# Reading side-chain changes in an antibody against a Halovivax HalOD1 protein

The binder covers a patch of helices and connecting loops on the HalOD1 output domain-containing protein from Halovivax. This surface mixes nonpolar side chains, acidic groups and stretches of exposed backbone. The binder is an antibody Fv, made of the variable domains of a heavy chain (HC) and a light chain (LC).

Target sequence: MTTPTPSTNSHRRDLTMAITDAVADATDSEPLELTPLYEAIDPDALGALFAGRESTGKEITFTYEGRRVTVTDKSQVIVGKEQSV

Starting design: VH: QVQLVQSGAEVKKPGASVKVSCKVSGYINTYTIFHWVRQAPGKGLEWMGGFRKYKDKAIYAQKFQGRVTMTEDTSTDTAYMELSSLRSEDTAVYYCATFQYDYFIGPKVAPWGQGTLVTVSS VL: QSVVTQPPSVSAAPGQKVTISCSGSSSNSRRSTVSWYQQLPGTAPKLLIYDTKKRPSGIPDRFSGSKSGTSATLGITGLQTGDEADYYCGTLDLSNSALVFGGGTKLTVL

Backbone model:
Amino acid sequence: MTTPTPSTNSHRRDLTMAITDAVADATDSEPLELTPLYEAIDPDALGALFAGRESTGKEITFTYEGRRVTVTDKSQVIVGKEQSV
Amino acid sequence: QVQLVQSGAEVKKPGASVKVSCKVSGYINTYTIFHWVRQAPGKGLEWMGGFRKYKDKAIYAQKFQGRVTMTEDTSTDTAYMELSSLRSEDTAVYYCATFQYDYFIGPKVAPWGQGTLVTVSS
Amino acid sequence: QSVVTQPPSVSAAPGQKVTISCSGSSSNSRRSTVSWYQQLPGTAPKLLIYDTKKRPSGIPDRFSGSKSGTSATLGITGLQTGDEADYYCGTLDLSNSALVFGGGTKLTVL
Repeated sequence: MTTPTPSTNSHRRDLTMAITDAVADATDSEPLELTPLYEAIDPDALGALFAGRESTGKEITFTYEGRRVTVTDKSQVIVGKEQSV
Repeated sequence: QVQLVQSGAEVKKPGASVKVSCKVSGYINTYTIFHWVRQAPGKGLEWMGGFRKYKDKAIYAQKFQGRVTMTEDTSTDTAYMELSSLRSEDTAVYYCATFQYDYFIGPKVAPWGQGTLVTVSS
Repeated sequence: QSVVTQPPSVSAAPGQKVTISCSGSSSNSRRSTVSWYQQLPGTAPKLLIYDTKKRPSGIPDRFSGSKSGTSATLGITGLQTGDEADYYCGTLDLSNSALVFGGGTKLTVL
């Protein structure tokens, strides 16, 4: 449970790394090979998952590196199968 | 801001080794790469290799494979490059440089060290 | 072994524009990134452009970078006599962290 502003930024950094690592694993790629996450999702959208002091079951879904990625307000990252088009 | 401060100039004889240090001050993350680049007098920039922090492992330019070792001491945030079996052709300014990466926004401004002159003479 | 090629020299008059190419800067890997450096006579290299087209703080907007096909380009407008320098591109392969410099381009401002 986090309360200060640095904790919110820390959550975003940790989540960004978790997303990048999960997608790199799913695509058999190096993390540095992936496009920057900014190109796939607005940083404010990720921050909004942690708005307020408690989980409300919020999640966000976006496409990143040809995969559907779902991120929850409990910091779970779910990487779907390869998507075409 | 991140700064890179290198060890001082060195004079070496052929056949010796040199170890150049590069101390980092400021924040660096796991995806930082410490590059080593040299420039002989009147010549261009020559990449020698890079230490990949997230792999805890270096990749070396083929020309230097077998003569160079690149390491990091994480307790002091200091990168090292050691070049062995020195020849007069190794006389150059040796630079460390970082490539820094933010997973969200991508590559960041990457500073260079001030350079370390290594002179190899009889 | 990757080869990155720059013209050995370019020249133009004050106020004019030049471009410097960095051929072979495209990567066979999924992703590479290009940086440009200015080296004034007797000085260390200075970063002008990173991530293909971004300028660090303090670099004037008359310096620009771009990428098309297999090459990257440094553009300099409003040439000044102080721009006379050697210019290097560096191409980083993000799959293996290998960095390749071009041979450098000497810019003469006539």

All structures and outcomes here come from computational prediction, and none has been measured. Residues are numbered sequentially along each chain, not by an antibody numbering scheme.

In the starting model, HC Y103 and F104 of CDR-H3 make backbone-to-backbone hydrogen bonds with target L37, and F104 makes another with target Y38. Several binder side chains gather around target L32, while HC Y54 and K55 engage target E30. Each mutant is built from, and compared with, the best design so far, called the incumbent.

## 1. HC Y103L

HC Y103L makes the modelled interaction much stronger. The tyrosine lies against target T16, M17 and T20, whereas leucine settles against T20 and P31 and keeps the backbone hydrogen bond to target L37. Elsewhere, HC Y31 loses its hydrogen bond to target D21, and LC L94 loses contact with target L32.

A smaller aliphatic side chain may fit more comfortably beside the target helix, although the contacts alone do not explain so large a gain. This mutant becomes the incumbent.

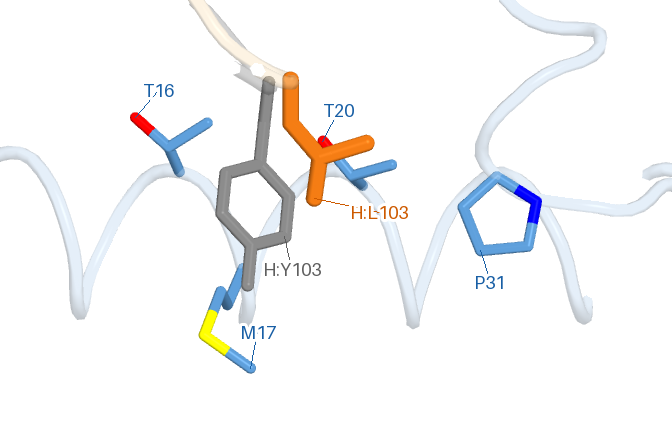
HC Y103L, with the old side chain in gray, the new one in orange and target T16, M17, T20 and P31 in blue. In every panel, a dashed line is a polar contact in that particular model; the text counts only contacts that most of the models share.

## 2. HC T30I/I105W

With HC T30I/I105W, the modelled interaction gets stronger. HC position 30, in CDR-H1, has no consistent target contact before or after. In CDR-H3, the isoleucine only grazes target P36 and Y38, while tryptophan rests against Y38 and P43.

A broad indole ring suits tyrosine and proline surfaces, which offers a plausible explanation, but this pair cannot apportion the credit. Both substitutions pass into the new incumbent.

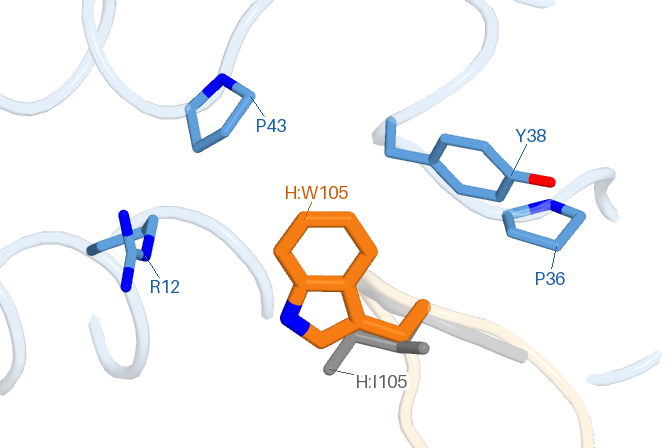
HC I105W beside target R12, P36, Y38 and P43.

## 3. HC W105L

The predicted interaction weakens with HC W105L. Leucine still meets target Y38 but no longer reaches P43. Hydrophobic character alone therefore seems insufficient here, and the side chain may need to span both target rings. The incumbent keeps its tryptophan.

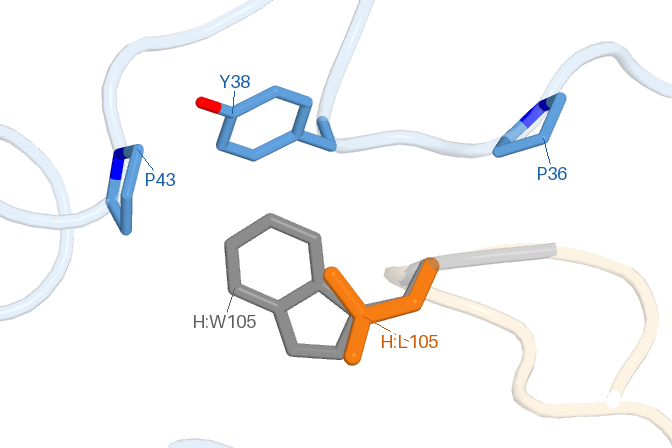
HC W105L with target P36, Y38 and P43.

## 4. HC G106D

HC G106D leaves the modelled interaction far weaker and is discarded. The glycine, in CDR-H3, sits just within reach of target P36. The mutant cannot be placed reliably on the target, so its contacts are unknown.

Aspartate may crowd the proline, bring unwelcome charge to an acidic surface, or disturb a loop shape that depends on glycine's flexibility.

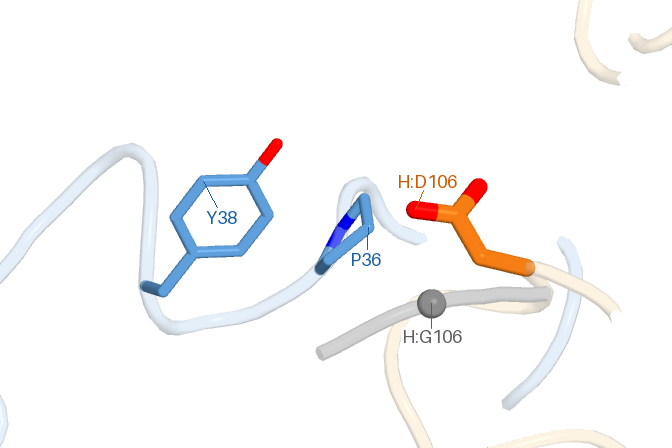
HC G106D, overlaid on the incumbent's pose, near target P36 and Y38.

## 5. HC W105T/LC S95P

Combining HC W105T/LC S95P weakens the modelled interaction. Threonine gives up the packing on target Y38 and P43 and merely brushes P36. In CDR-L3, proline lies against target E33 as serine does.

The lost aromatic packing is the more visible change, though the two effects are not separated here. Neither substitution is kept.

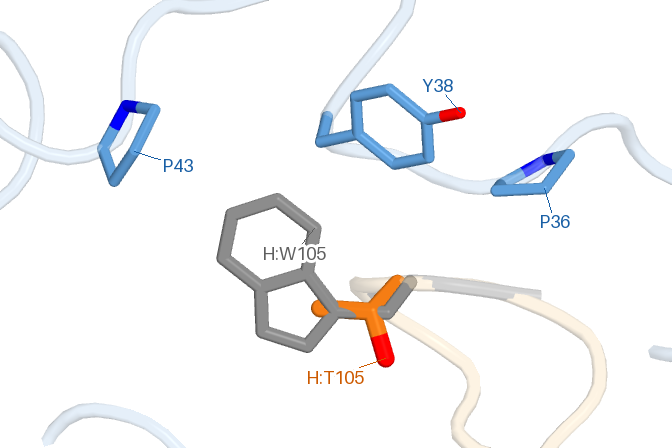
HC W105T near target P36, Y38 and P43.

## 6. LC S95P/N96T

LC S95P/N96T leaves the predicted interaction about the same, so the incumbent stays. Proline again preserves the contact with target E33, and LC position 96 has no lasting contact in either form. HC Y54 exchanges its hydrogen bond to target E30 for packing on L32.

Since the proline is tolerated in this pair, HC W105T looks the likelier cause of the loss in mutant 5.

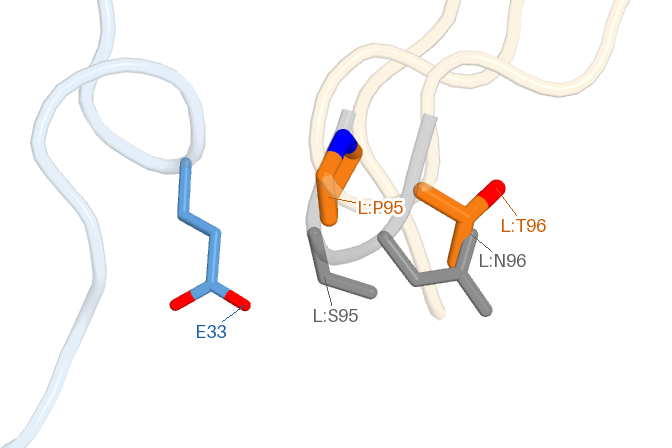
LC S95P/N96T with target E33.

## 7. HC K53R/LC N96T

The modelled strength holds steady with HC K53R/LC N96T, and the pair is not adopted. Neither HC position 53, in CDR-H2, nor LC position 96 engages the target consistently, and the substitutions conserve positive charge and polarity, respectively. The hydrogen bond from HC Y54 to target E30 disappears again without evident cost.

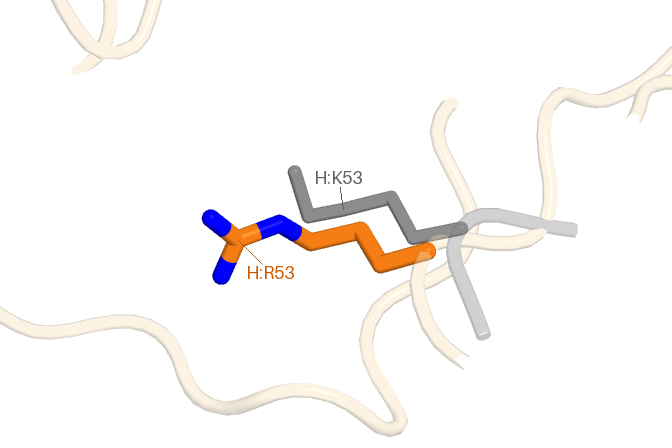
HC K53R, with no target residue close enough to be drawn.

## 8. LC T33S

LC T33S makes no appreciable difference to the modelled interaction. This CDR-L1 substitution removes a methyl group and keeps the hydroxyl. Neither residue holds a contact with the target, so the methyl probably has little to contribute. The incumbent is unchanged.

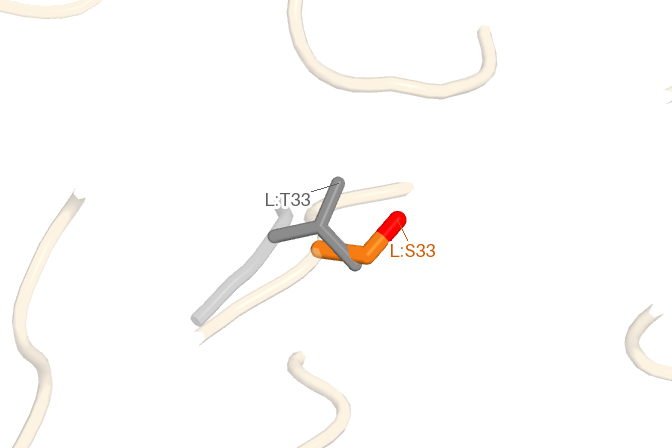
LC T33S, with no target residue near enough to show.

## 9. HC Q100E/W105L

A much weaker modelled interaction follows from HC Q100E/W105L, which is set aside. Leucine now only skims target P36 and Y38, and HC position 100, in CDR-H3, makes no stable target contact as either residue. LC R30 gains packing on target E33, while LC R31 loses its packing on target L34.

The drop exceeds that of W105L alone, suggesting that Q100E adds a penalty in this setting. Its negative charge could be repelled by the acidic target or could shift the loop.

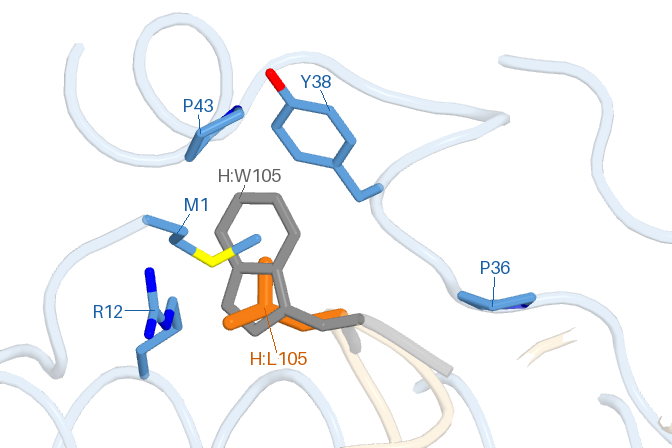
HC W105L with target M1, R12, P36, Y38 and P43.

## 10. HC Y54I

After HC Y54I, the predicted interaction is essentially unchanged. Isoleucine cannot make the tyrosine's hydrogen bond to target E30 and finds no regular contact in its place. As in mutants 6 and 7, this bond appears dispensable, perhaps because water serves the glutamate equally well. The incumbent retains tyrosine.

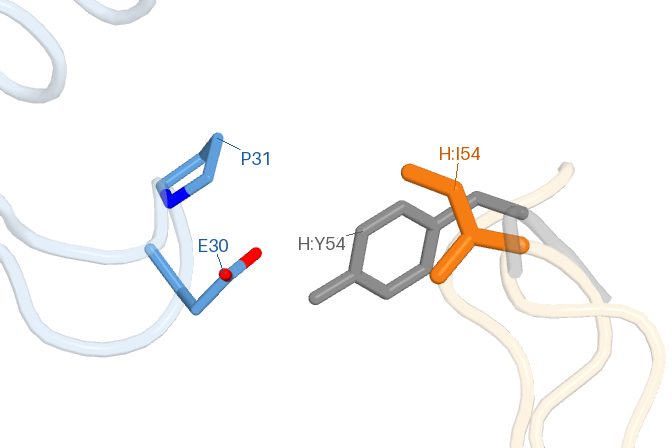
HC Y54I beside target E30 and P31.

## 11. HC W105I

Restoring the starting residue through HC W105I makes the modelled interaction weaker. Packing on target Y38 and P43 gives way to glancing contact with P36 and Y38.

Because HC I30 is still present, this reversion separates the substitutions of mutant 2 and supports tryptophan as the source of that gain. HC W105 stays.

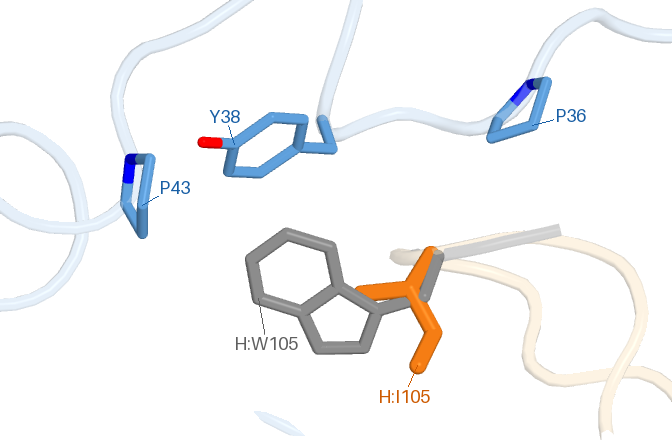
HC W105I next to target P36, Y38 and P43.

## 12. HC Y31F/LC S95N

HC Y31F/LC S95N roughly matches the incumbent in predicted strength and does not replace it. In CDR-H1, phenylalanine keeps the contact with target L32 and adds M17 and P31. The LC asparagine still lies against target E33. LC R31 moves a hydrogen bond from the backbone of target L32 to that of E33, and HC Y54 loses its bond to target E30.

Wider nonpolar contact at one position thus need not improve the interface as a whole.

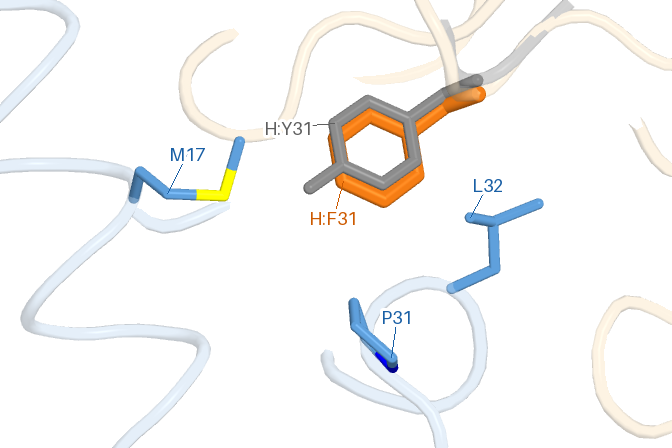
HC Y31F with target M17, P31 and L32.

## 13. HC W105G

The modelled interaction becomes far weaker with HC W105G. Glycine removes the whole side chain that covers target Y38 and P43, and no dependable binding pose emerges. Beyond the lost packing, a second glycine beside HC G106 may leave CDR-H3 too flexible. The incumbent stands.

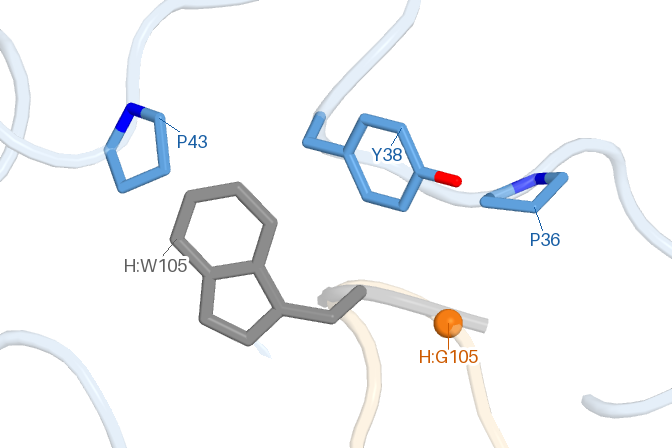
HC W105G beside target P36, Y38 and P43.

## 14. HC L103R

HC L103R weakens the predicted interaction. Arginine keeps the leucine's packing on target M17 and T20 and its backbone bond with L37. It adds packing on target P31, hydrogen bonds to T20 and the M17 backbone, and a salt bridge with D21. Across the interface, however, LC R31 loses its hydrogen bonds to the backbone of target L32 and L34, and HC Y54 trades its bond to target E30 for packing on L32.

The long side chain may nudge the binder out of position, or the cost of stripping water from its charge may outweigh the new bonds. Leucine is retained.

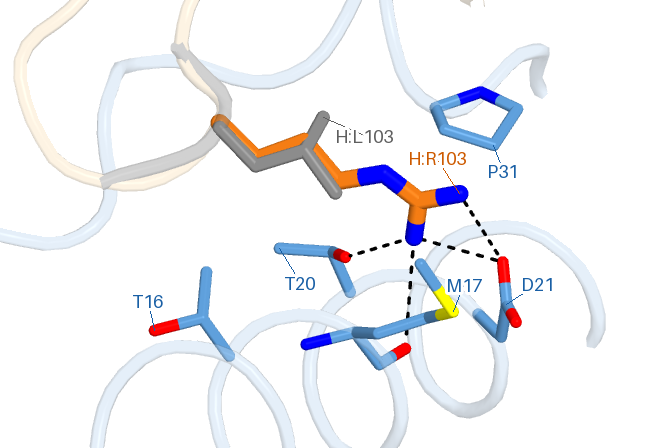
HC L103R among target T16, M17, T20, D21 and P31.

## 15. HC Y54V/LC R30Y

With HC Y54V/LC R30Y, the modelled interaction stays about level, and neither substitution is carried forward. Valine loses the hydrogen bond to target E30. In CDR-L1, tyrosine loses the arginine's hydrogen bond to target S29 and salt bridge with E33. Neither new residue settles on the target. HC L103 gains contact with target P31, while LC R31 and S95 stop packing on target L34 and E33, respectively.

The contacts do not readily explain why so much can be lost, though these polar bonds may simply be worth little.

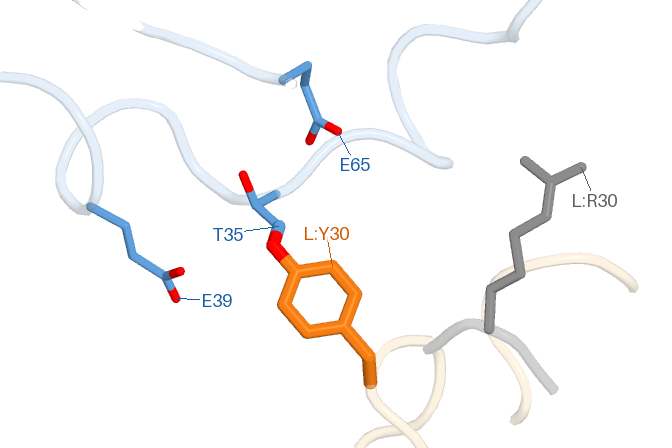
LC R30Y, with the old binder overlaid on the new pose, near target T35, E39 and E65.

## 16. HC W105M

HC W105M gives a weaker modelled interaction and is dropped. Like leucine in mutant 3, methionine touches target Y38 but misses P43. A long, flexible side chain apparently cannot stand in for the flat face of tryptophan.

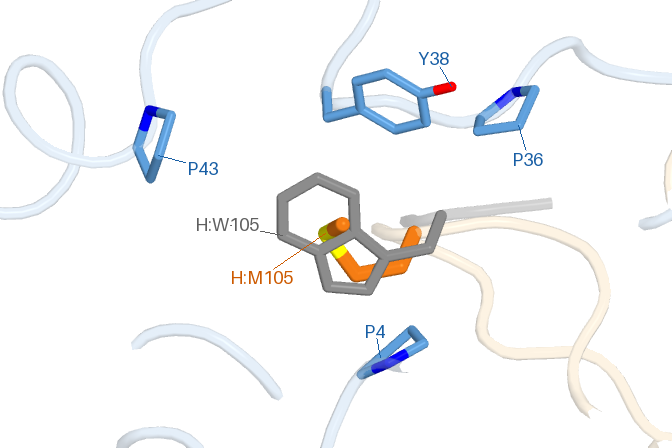
HC W105M with target P4, P36, Y38 and P43.

## 17. HC R52K

Predicted strength hardly moves with HC R52K. Both residues are positively charged, and neither makes a persistent target contact from this CDR-H2 position. Nearby, HC Y54 gains packing on target L32 with no clear benefit. The incumbent keeps arginine.

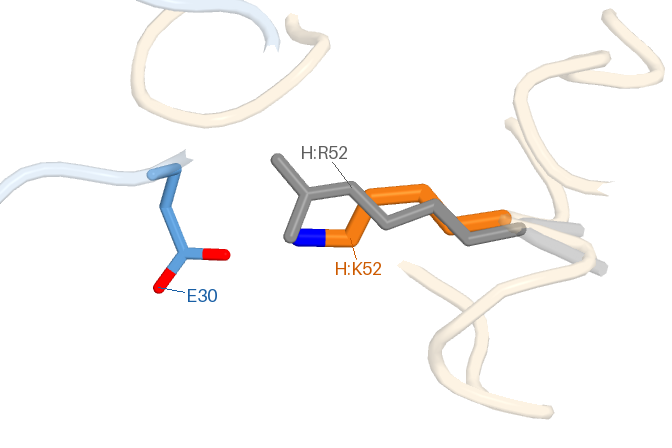
HC R52K near target E30.

## 18. HC F99V

The modelled interaction gets weaker with HC F99V, so phenylalanine stays. At the base of CDR-H3, it only lightly touches target L32, and valine has no regular contact. HC Y54 and L103 gain packing on target L32 and P31, respectively, but LC R31 loses its hydrogen bond to the target L32 backbone and its packing on L34.

With so little direct contact, the ring may act indirectly, supporting the loops that do meet the target.

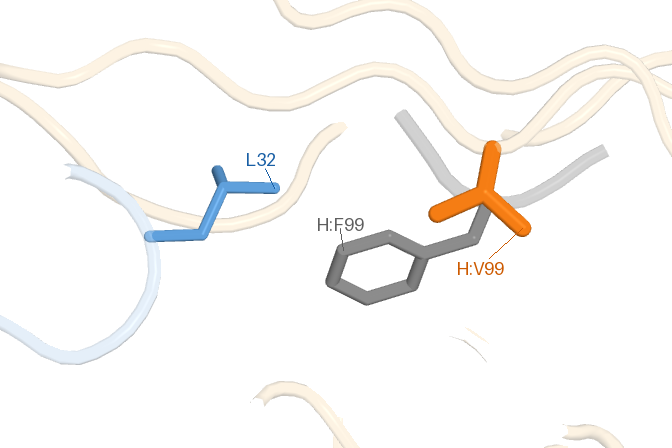
HC F99V beside target L32.

## The final design

The best design is mutant 2, which carries HC T30I/Y103L/I105W relative to the start. Its modelled interaction is much stronger than that of the starting design, and its interface is predicted with confidence.

Final sequences: VH: QVQLVQSGAEVKKPGASVKVSCKVSGYINIYTIFHWVRQAPGKGLEWMGGFRKYKDKAIYAQKFQGRVTMTEDTSTDTAYMELSSLRSEDTAVYYCATFQYDLFWGPKVAPWGQGTLVTVSS VL: QSVVTQPPSVSAAPGQKVTISCSGSSSNSRRSTVSWYQQLPGTAPKLLIYDTKKRPSGIPDRFSGSKSGTSATLGITGLQTGDEADYYCGTLDLSNSALVFGGGTKLTVL

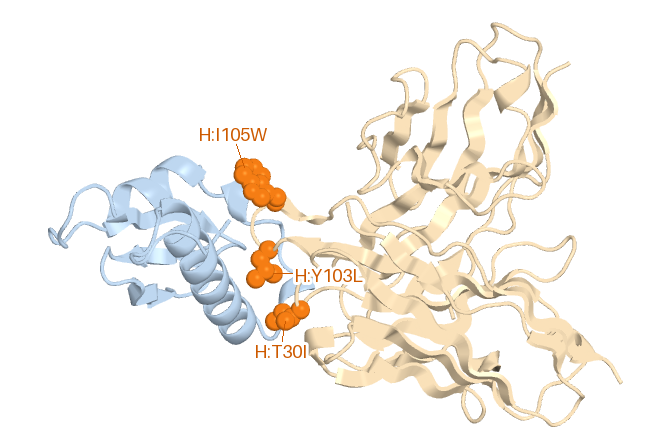
The whole final complex, with the target in pale blue, the binder in pale orange and the side chains of HC T30I/Y103L/I105W as orange spheres.

## What this target wants from a binder

The predictions favor a closely fitted, nonpolar CDR-H3 whose backbone pairs with target L37 and Y38. At HC 103, facing target M17 and T20, compact leucine does better than tyrosine or arginine. At HC 105, tryptophan is the only residue tried that spans target Y38 and P43, and every mutant that replaces it fares worse. Between them, HC F104 lies against target R12, T16, L37, Y38 and P43. It looks central, although no substitution tests it.

The models also place HC Y101 and LC R31 along target residues 32 to 35, where both bond to the backbone, and pair HC K55 with target E30. These positions are likewise untested. The substitutions tried at HC 31 and 52 to 54, and at LC 30, 33, 95 and 96, appear tolerated but bring no predicted gain.

The predictions argue against shrinking HC W105 or F99, and against introducing charge into CDR-H3, as with arginine at 103, aspartate at 106 and probably glutamate at 100. On this surface they favor shape fit and aromatic packing over additional hydrogen bonds and salt bridges.